User: How does this antibody Fv sit on its target, a HicB-like antitoxin domain-containing protein from Bacillales?

Target: MAVYQFYAIIQKVEEDDCYIVTFPDLDNCFTQGYTLVEAVEMAEDVLLTMLDYMEDVGEDIPAASSVEKLKDILPNGASLVNIEIDTDTLT

Starting design: VH: QVQLQQSGPRLVRPSQTLSLTCAISGDSVRASLAAWSWIRQSPSRGLEWLGRTRYRKKWRNDYAVSVKSRITVNPDTSRNQFTLQLNSVTPEDTALYYCARSDLLSRFGGSGYFDYWGQGTLVTVSS VL: QSALTQPASVSGSPGQSITISCTGTSSDRRSAYYINWYQQHPDKAPKVLLYEVNKRASGVSSRFSGSKSGNTASLTISGLQAEDQADYHCSSYASPKSWVFGGGTKLTVL

Folding the sequences together gives this model.
């Protein structure tokens, strides 16, 4: 089974007119986008890249946190977005 | 330690194809978390990223819009190298060309910095 | 012009601190949240100094620090030394899937 779901925190940075994306459950897994649509697309790309790497080298993939747990760390004005990817469908 | 060694001609005539090679030691061109880029530098435009190749279950290429119609970046796993081909060159393509590696994990968050660079090849395009 | 604007030159004396700015524009769509910095000595390839705004690459002196406020990133070099005389370039991601560099700043140590 190679389908994963993780929440991304997506936050607009008004000064830079962009969106930053972080994954609270995955270290060093972050990206950015110029629009919300691009940020979600980049979130899918970075998550896929990270999880594909972890599968390839045999690293433990952590369990995704629940929305309830993540609400405690969500910055004001940021959104939680569920990102689903399948490491078996890399194109 | 990763090292990038460039080779290729220094003079190319207008309308011809510029071809450069970057040989890799200390890493694999097929490494899953690396991308292999070409970057050029000229007095008028400074540093300019041209394109990259990377392997993620298949080869994937991304090219700068300004050269997308003329550029190809090709990996060669058997020789552990990658090449630049830039077609239909003009004198405006005269520049110092670098190959560079980036770590895809560092690309996360828009940081995809170029951690290893080749020595540079000055290519002059003139008759 | 590049999408990231740097001053053409800055100067300082040994022991001083200097700051080099890198400003993106929202209208260019190439500004980004995370900025990288490179040092380039004459006739040498660029060498990464900072990534993700303020993280130092391996082996880089703590005299180099970075910050970002709004659309402007800054490289600060404290305790200037003669060897710091070089060109400095910022870079950032540009949508889609490309990279952009600032025009470069020549630092002279007097």
């Amino acid at each position: 089974m190679a389908v994963y779901q993780f929440y991304a925190i997506i936050q607009k940075v008004e000064e830079d007119d962009c969106y930053i994306v972080t994954f609270p459950d995955l270290d060093n897994c972050f990206t950015q986008g110029y629009t919300l649509v691009e940020a979600v697309e980049m979130a899918e790309d970075v998550l896929l890249t990270m999880l594909d790497y972890m599968e390839d080298v045999g690293e433990d993939i952590p369990a995704a946190s629940s929305v309830e747990k993540l609400k405690d760390i969500l910055p004001n004005g940021a959104s939680l977005v569920n990102i689903e990817i399948d490491t078996d469908t890399l194109t | 330690q990763v090292q990038l060694q460039q080779s290729g001609p220094r003079l190319v005539r207008p309308s011809q194809t510029l071809s450069l090679t970057c040989a890799i030691s200390g890493d694999s061109v097929r490494a899953s978390l690396a991308a292999w880029s070409w970057i050029r530098q000229s007095p008028s435009r400074g540093l300019e990223w041209l394109g990259r190749t990377r392997y993620r279950k298949k080869w994937r290429n991304d090219y700068a819009v300004s050269v997308k119609s003329r550029i190809t970046v090709n990996p060669d796993t058997s020789r552990n190298q990658f090449t630049l081909q830039l077609n239909s060159v003009t004198p405006e393509d005269t520049a110092l060309y670098y190959c560079a590696r980036s770590d895809l994990l560092s690309r996360f968050g828009g940081s995809g910095y170029f951690d290893y660079w080749g020595q540079g090849t000055l290519v002059t395009v003139s008759s | 012009q590049s999408a990231l604007t740097q001053p053409a030159s800055v100067s300082g004396s040994p022991g001083q601190s200097i700051t080099i700015s890198c400003t993106g524009t929202s209208s260019d769509r190439r500004s980004a949240y995370y900025i990288n910095w490179y040092q380039q000595h004459p006739d040498k390839a660029p060498k990464v100094l900072l990534y993700e705004v303020n993280k130092r690459a391996s082996g880089v002196s703590s005299r180099f620090s970075g910050s970002k406020s709004g659309n402007t990133a800054s490289l600060t070099i404290s305790g200037l030394q003669a060897e710091d005389q070089a060109d400095y370039h910022c870079s950032s991601y540009a949508s889609p899937k490309s990279w952009v560099f600032g025009g470069g700043t020549k630092l002279t140590v007097l």

Reply: The heavy chain lies along a target helix, pairing basic side chains with Asp45 and Asp52. The light chain covers target Ile20, Phe30 and Tyr34. All structures and binding effects here are computed, not measured. Numbering runs sequentially along each chain.

User: Light-chain Arg29 rests against target Tyr34. What's the predicted binding outcome of p.Arg29Val?

Reply: A reduction. No reliable pose emerges, but valine may be too short to replace arginine's contact.

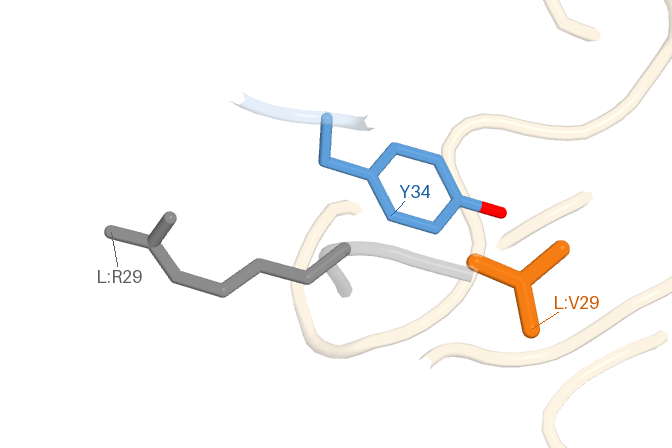
Light-chain p.Arg29Val beside target Tyr34, with the old side chain gray, the new one orange and the target blue. Dashes in these pictures mark polar contacts in a single prediction; the discussion ignores those that don't recur across predictions.

User: Label light-chain p.Arg29Tyr, at that same contact, as a predicted gain, loss or neutral.

Reply: Loss, again without a dependable pose. Bulk alone seems insufficient, so arginine's charge or flexibility may matter.

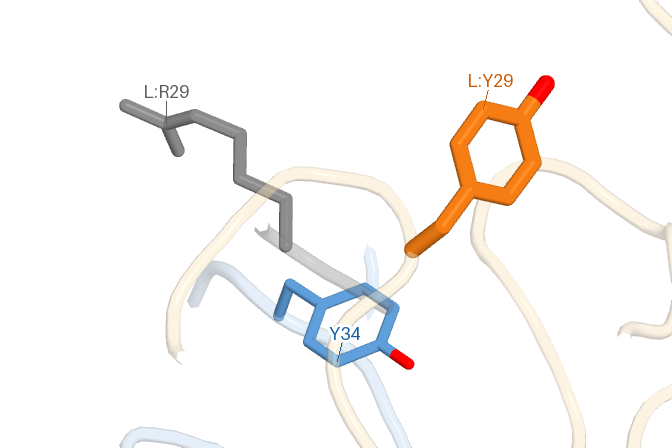
Light-chain p.Arg29Tyr beside target Tyr34.

User: Heavy-chain Arg107 has no stable target contact. Could p.Arg107Gly weaken the interaction?

Reply: Unlikely; it is predicted to strengthen it, and this variant becomes the current lead. Glycine only grazes target Phe30, so the benefit may come from less crowding or a freer loop.

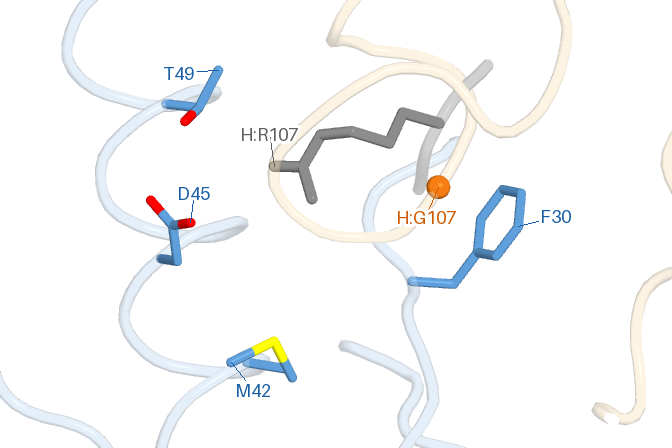
Heavy-chain p.Arg107Gly with target Phe30, Met42, Asp45 and Thr49.

User: Light-chain Tyr34 lies against target Phe30 and Gln32. Is p.Tyr34Val favourable or unfavourable?

Reply: Unfavourable, as modelled. Valine merely brushes target Gln32, probably lacking the ring's reach and breadth.

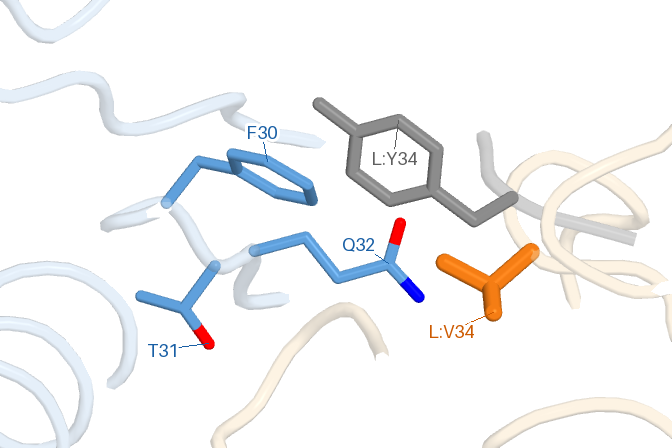
Light-chain p.Tyr34Val with target Phe30, Thr31 and Gln32.

User: Heavy-chain Arg60 hydrogen-bonds to the target backbone at Leu90 and Thr91. Would p.Arg60Val compromise the hold?

Reply: Unlikely; the predicted hold stays similar, and the mutation is not kept. Valine makes no lasting contact, while heavy-chain Arg56 shifts its salt bridge from target Asp52 to Asp45. The lost bonds seem dispensable or compensated.

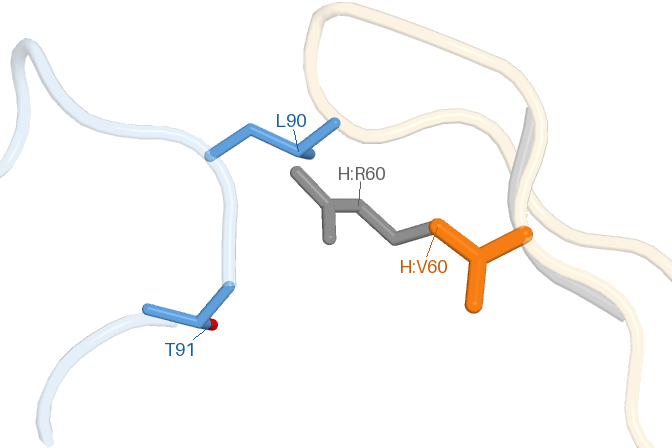
Heavy-chain p.Arg60Val with target Leu90 and Thr91.

User: Heavy-chain Leu33 leans on target Tyr53. What's the outcome of p.Leu33Gly?

Reply: No meaningful predicted shift, so the current lead stands. That contact fades, perhaps offset by new links from heavy-chain Arg54 to target Thr49 and light-chain Arg29 to target Asp17.

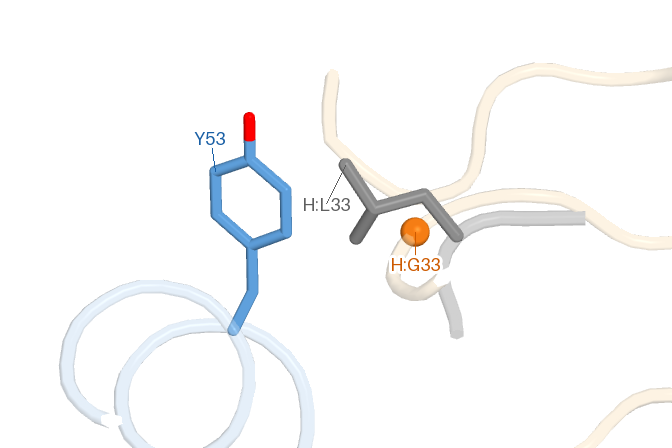
Heavy-chain p.Leu33Gly beside target Tyr53.

User: Light-chain Tyr33 covers target Val13 and Ile20, and its backbone bonds to target Gln32. Is p.Tyr33Phe a gain, loss or neutral?

Reply: A large predicted loss, with no trustworthy pose. Only the hydroxyl is removed, suggesting it matters, though these contacts don't explain why.

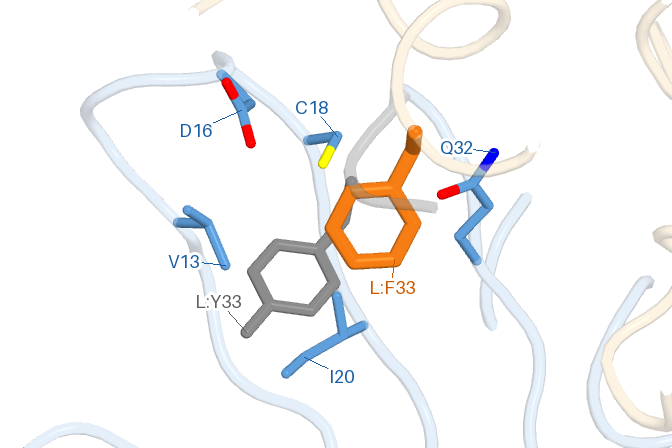
Light-chain p.Tyr33Phe with target Val13, Asp16, Ile20 and Gln32.

User: Heavy-chain Phe108 bonds through its backbone to target Thr31, and heavy-chain Gly109 skims target Thr31 and Val46. Could p.Phe108Tyr/p.Gly109Asp, together with light-chain p.Tyr33Phe, weaken the interaction?

Reply: Yes, it is predicted to weaken greatly, and the pose is uncertain. The light-chain mutation is already very costly alone, so the heavy-chain pair cannot be judged.

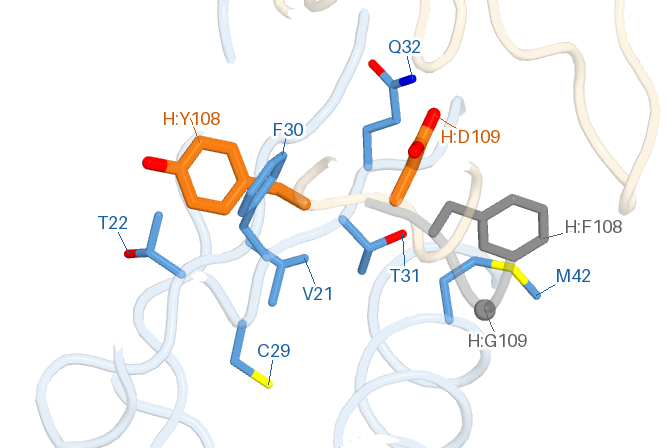
Heavy-chain p.Phe108Tyr/p.Gly109Asp, laid onto the earlier pose, near target Phe30, Thr31 and Gln32.

User: Heavy-chain Arg56 touches target Leu48, salt-bridges target Asp52 and bonds to the target backbone at Thr89. State whether p.Arg56Val is favourable or unfavourable.

Reply: Strongly favourable in the predictions; it joins heavy-chain Gly107 in the current lead. Valine nestles against target Leu48, Thr49 and Asp52. Heavy-chain Ser32 gains a hydrogen bond to target Asp56, and heavy-chain Lys57 a salt bridge to target Glu55. A compact nonpolar side chain probably seats these loops better on the helix.

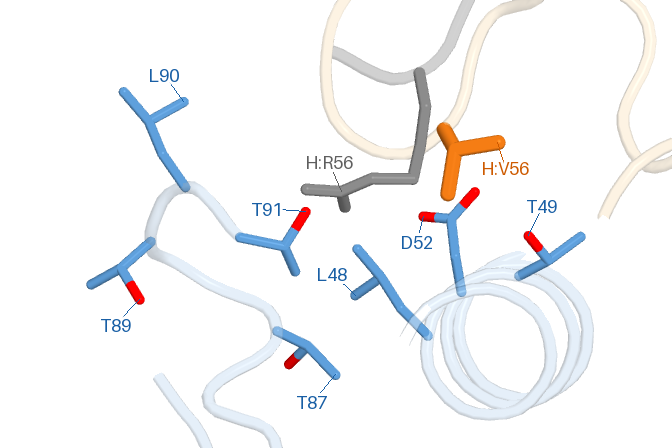
Heavy-chain p.Arg56Val with target Leu48, Thr49 and Asp52.

User: Light-chain Pro96 grazes target Glu38. Would p.Pro96Ala compromise the hold?

Reply: Unlikely; the modelled hold is about the same, and proline stays. Alanine's backbone bonds to target Glu38, a gain perhaps cancelled by lost rigidity.

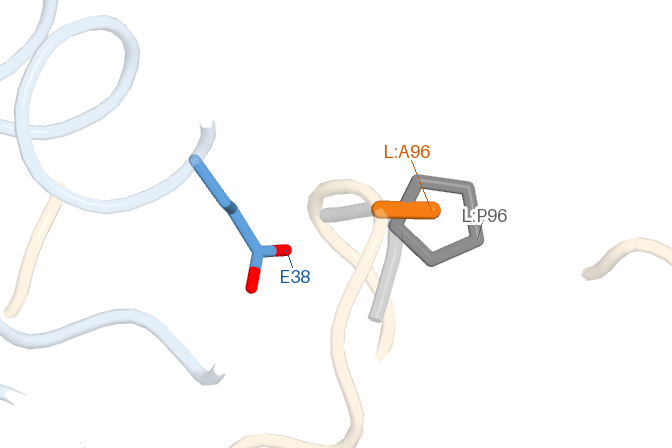
Light-chain p.Pro96Ala beside target Glu38.

User: Heavy-chain Lys57 salt-bridges target Asp52 and Glu55, heavy-chain Gly109 skims target Phe30, Thr31, Met42 and Val46, and light-chain Ala94 brushes target Tyr34. What's the outcome of heavy-chain p.Lys57Gln/p.Gly109Asn with light-chain p.Ala94Leu?

Reply: A large predicted reduction. Glutamine trades the salt bridges for bonds to the target backbone at Asp86 and Thr87, while asparagine and leucine make only faint contact. Lost charge or added bulk could be responsible; no mutation is isolated.

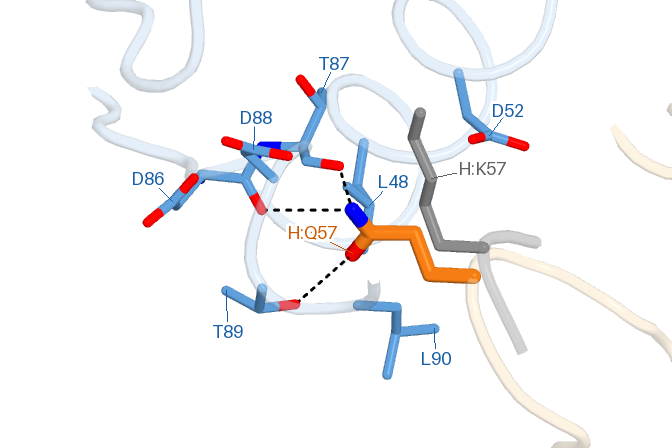
Heavy-chain p.Lys57Gln with target Leu48, Asp52, Asp86 and Thr87.

User: The backbone of light-chain Ala32 bonds to target Tyr34. Label p.Ala32Trp as gain, loss or neutral.

Reply: A predicted loss. Tryptophan finds no stable partner, and light-chain Tyr93 also loses target Tyr34. The large ring probably disturbs the neighbouring loops.

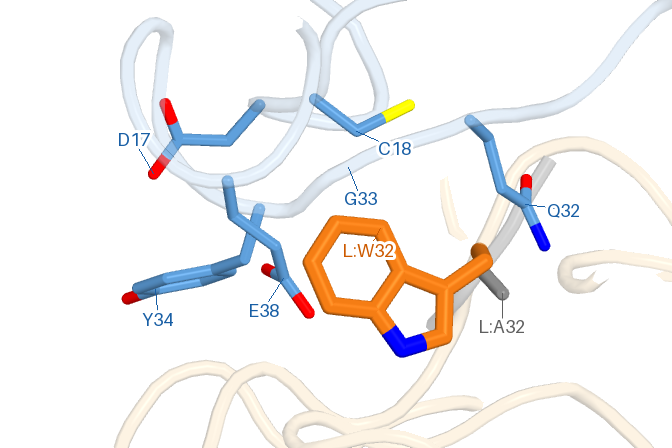
Light-chain p.Ala32Trp with target Gln32, Gly33 and Tyr34.

User: Light-chain Tyr93 contacts target Gln32, Tyr34 and Met42 and hydrogen-bonds to target Glu38. Could p.Tyr93Gln weaken the interaction?

Reply: Yes, weakening is expected. Glutamine bonds to target Gln32 and Tyr34 but gives up the Glu38 bond and the ring's broad packing, which likely explains the drop.

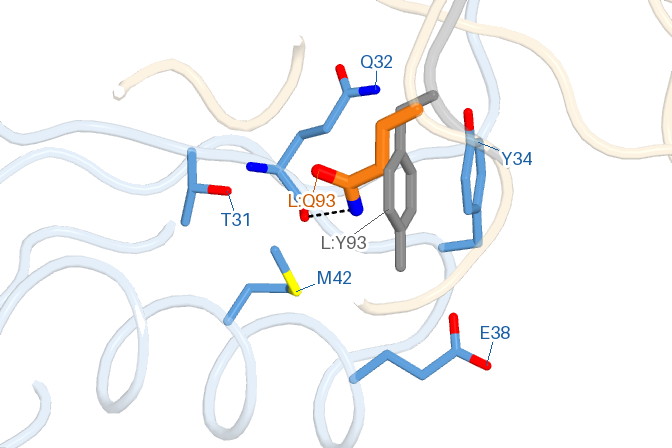
Light-chain p.Tyr93Gln with target Gln32, Tyr34, Glu38 and Met42.

User: Heavy-chain Arg54 salt-bridges target Asp45, while light-chain Ala32 and Ala94 meet target Tyr34. Is heavy-chain p.Arg54Asn with light-chain p.Ala32Phe/p.Ala94Met favourable or unfavourable?

Reply: Strongly unfavourable, as computed. Asparagine and methionine make no lasting contact, and phenylalanine just reaches target Asp16. The missing salt bridge and crowding may both contribute, but their shares are unknown.

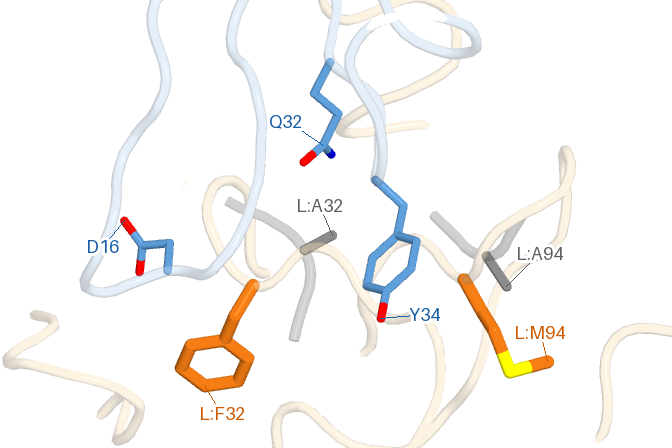
Light-chain p.Ala32Phe/p.Ala94Met with target Asp16, Gln32 and Tyr34.

User: Light-chain Tyr33 still covers target Val13 and Ile20. Would p.Tyr33Ser compromise the hold?

Reply: Yes, the predicted hold loosens. Serine hydrogen-bonds to target Asp16 but leaves that nonpolar patch. Given phenylalanine's result, both ring and hydroxyl appear useful.

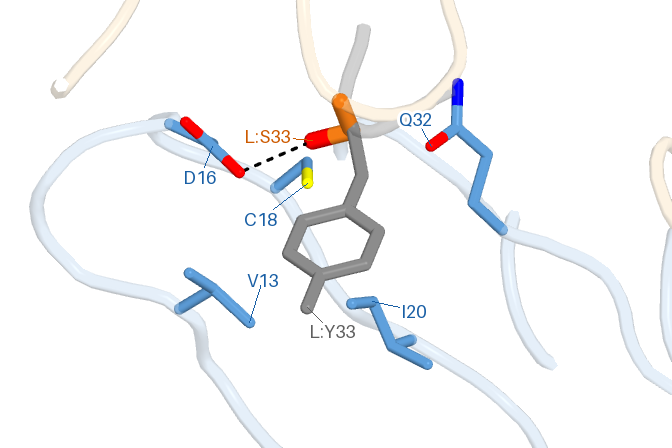
Light-chain p.Tyr33Ser with target Val13, Asp16 and Ile20.

User: Heavy-chain Leu33 meets target Tyr53. Light-chain Arg30 salt-bridges target Asp17 and bonds to target Tyr34; light-chain Ser95 touches that tyrosine and bonds to target Glu38. What's the outcome of heavy-chain p.Leu33Gly with light-chain p.Arg30Gly/p.Ser95Gly?

Reply: A predicted improvement, making this the current lead. The glycines touch the target only lightly, but light-chain Ser26 now meets target Asp17, the backbone of light-chain Arg29 bonds to target Tyr34, and heavy-chain Ser32 presses against target Asp56. Smaller residues may let their neighbours settle. The heavy-chain mutation looks neutral alone in an earlier lead, and no single change can take the credit.

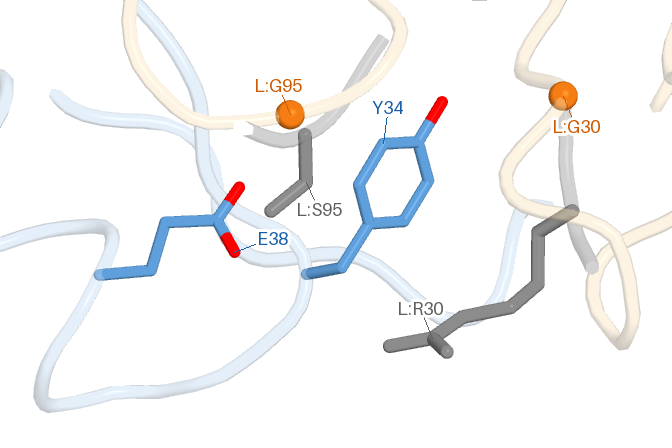
Light-chain p.Arg30Gly/p.Ser95Gly near target Tyr34 and Glu38, with the old binder laid onto the new pose.

User: Which design ranks best overall?

Reply: That last variant, predicted to bind far better than the start, with a confidently modelled interface. It carries heavy-chain p.Leu33Gly/p.Arg56Val/p.Arg107Gly and light-chain p.Arg30Gly/p.Ser95Gly.

Final design: VH: QVQLQQSGPRLVRPSQTLSLTCAISGDSVRASGAAWSWIRQSPSRGLEWLGRTRYVKKWRNDYAVSVKSRITVNPDTSRNQFTLQLNSVTPEDTALYYCARSDLLSGFGGSGYFDYWGQGTLVTVSS VL: QSALTQPASVSGSPGQSITISCTGTSSDRGSAYYINWYQQHPDKAPKVLLYEVNKRASGVSSRFSGSKSGNTASLTISGLQAEDQADYHCSSYAGPKSWVFGGGTKLTVL

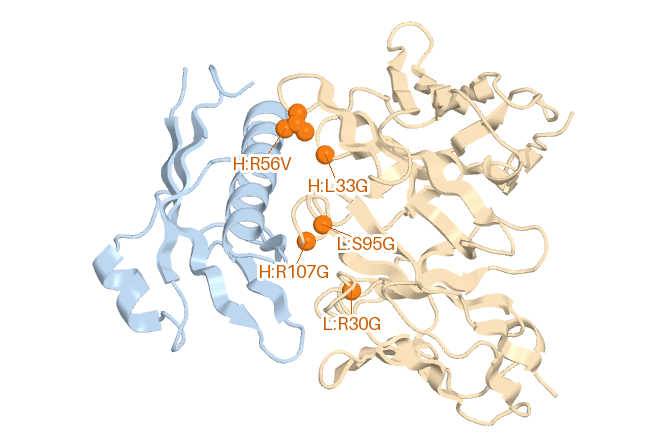
The whole final complex, with the target pale blue, the binder pale orange and side chains that differ from the start as orange spheres.

User: What does this target want from a binder?

Reply: The predictions favour tyrosines at light-chain 33, 34 and 93, covering the target from Val13 and Ile20 across Phe30 to Met42. They also favour light-chain Arg29, which ends up beside target Tyr34 and Glu38.

Along the target's acidic helix, heavy-chain Arg54 and Lys57 and light-chain Lys97 supply salt bridges, though none is tested alone. Positive charge does not suit every position: compact, nonpolar valine is preferred at heavy-chain 56, and glycine at heavy-chain 107. Glycines at heavy-chain 33 and light-chain 30 and 95 help as a set.

The predictions argue against trimming the three tyrosines, removing the hydroxyl from light-chain Tyr33 or putting a bulky ring at light-chain 32. Enlarging heavy-chain Gly109 or light-chain Ala94 is also suspect, though that evidence comes only from combined mutations.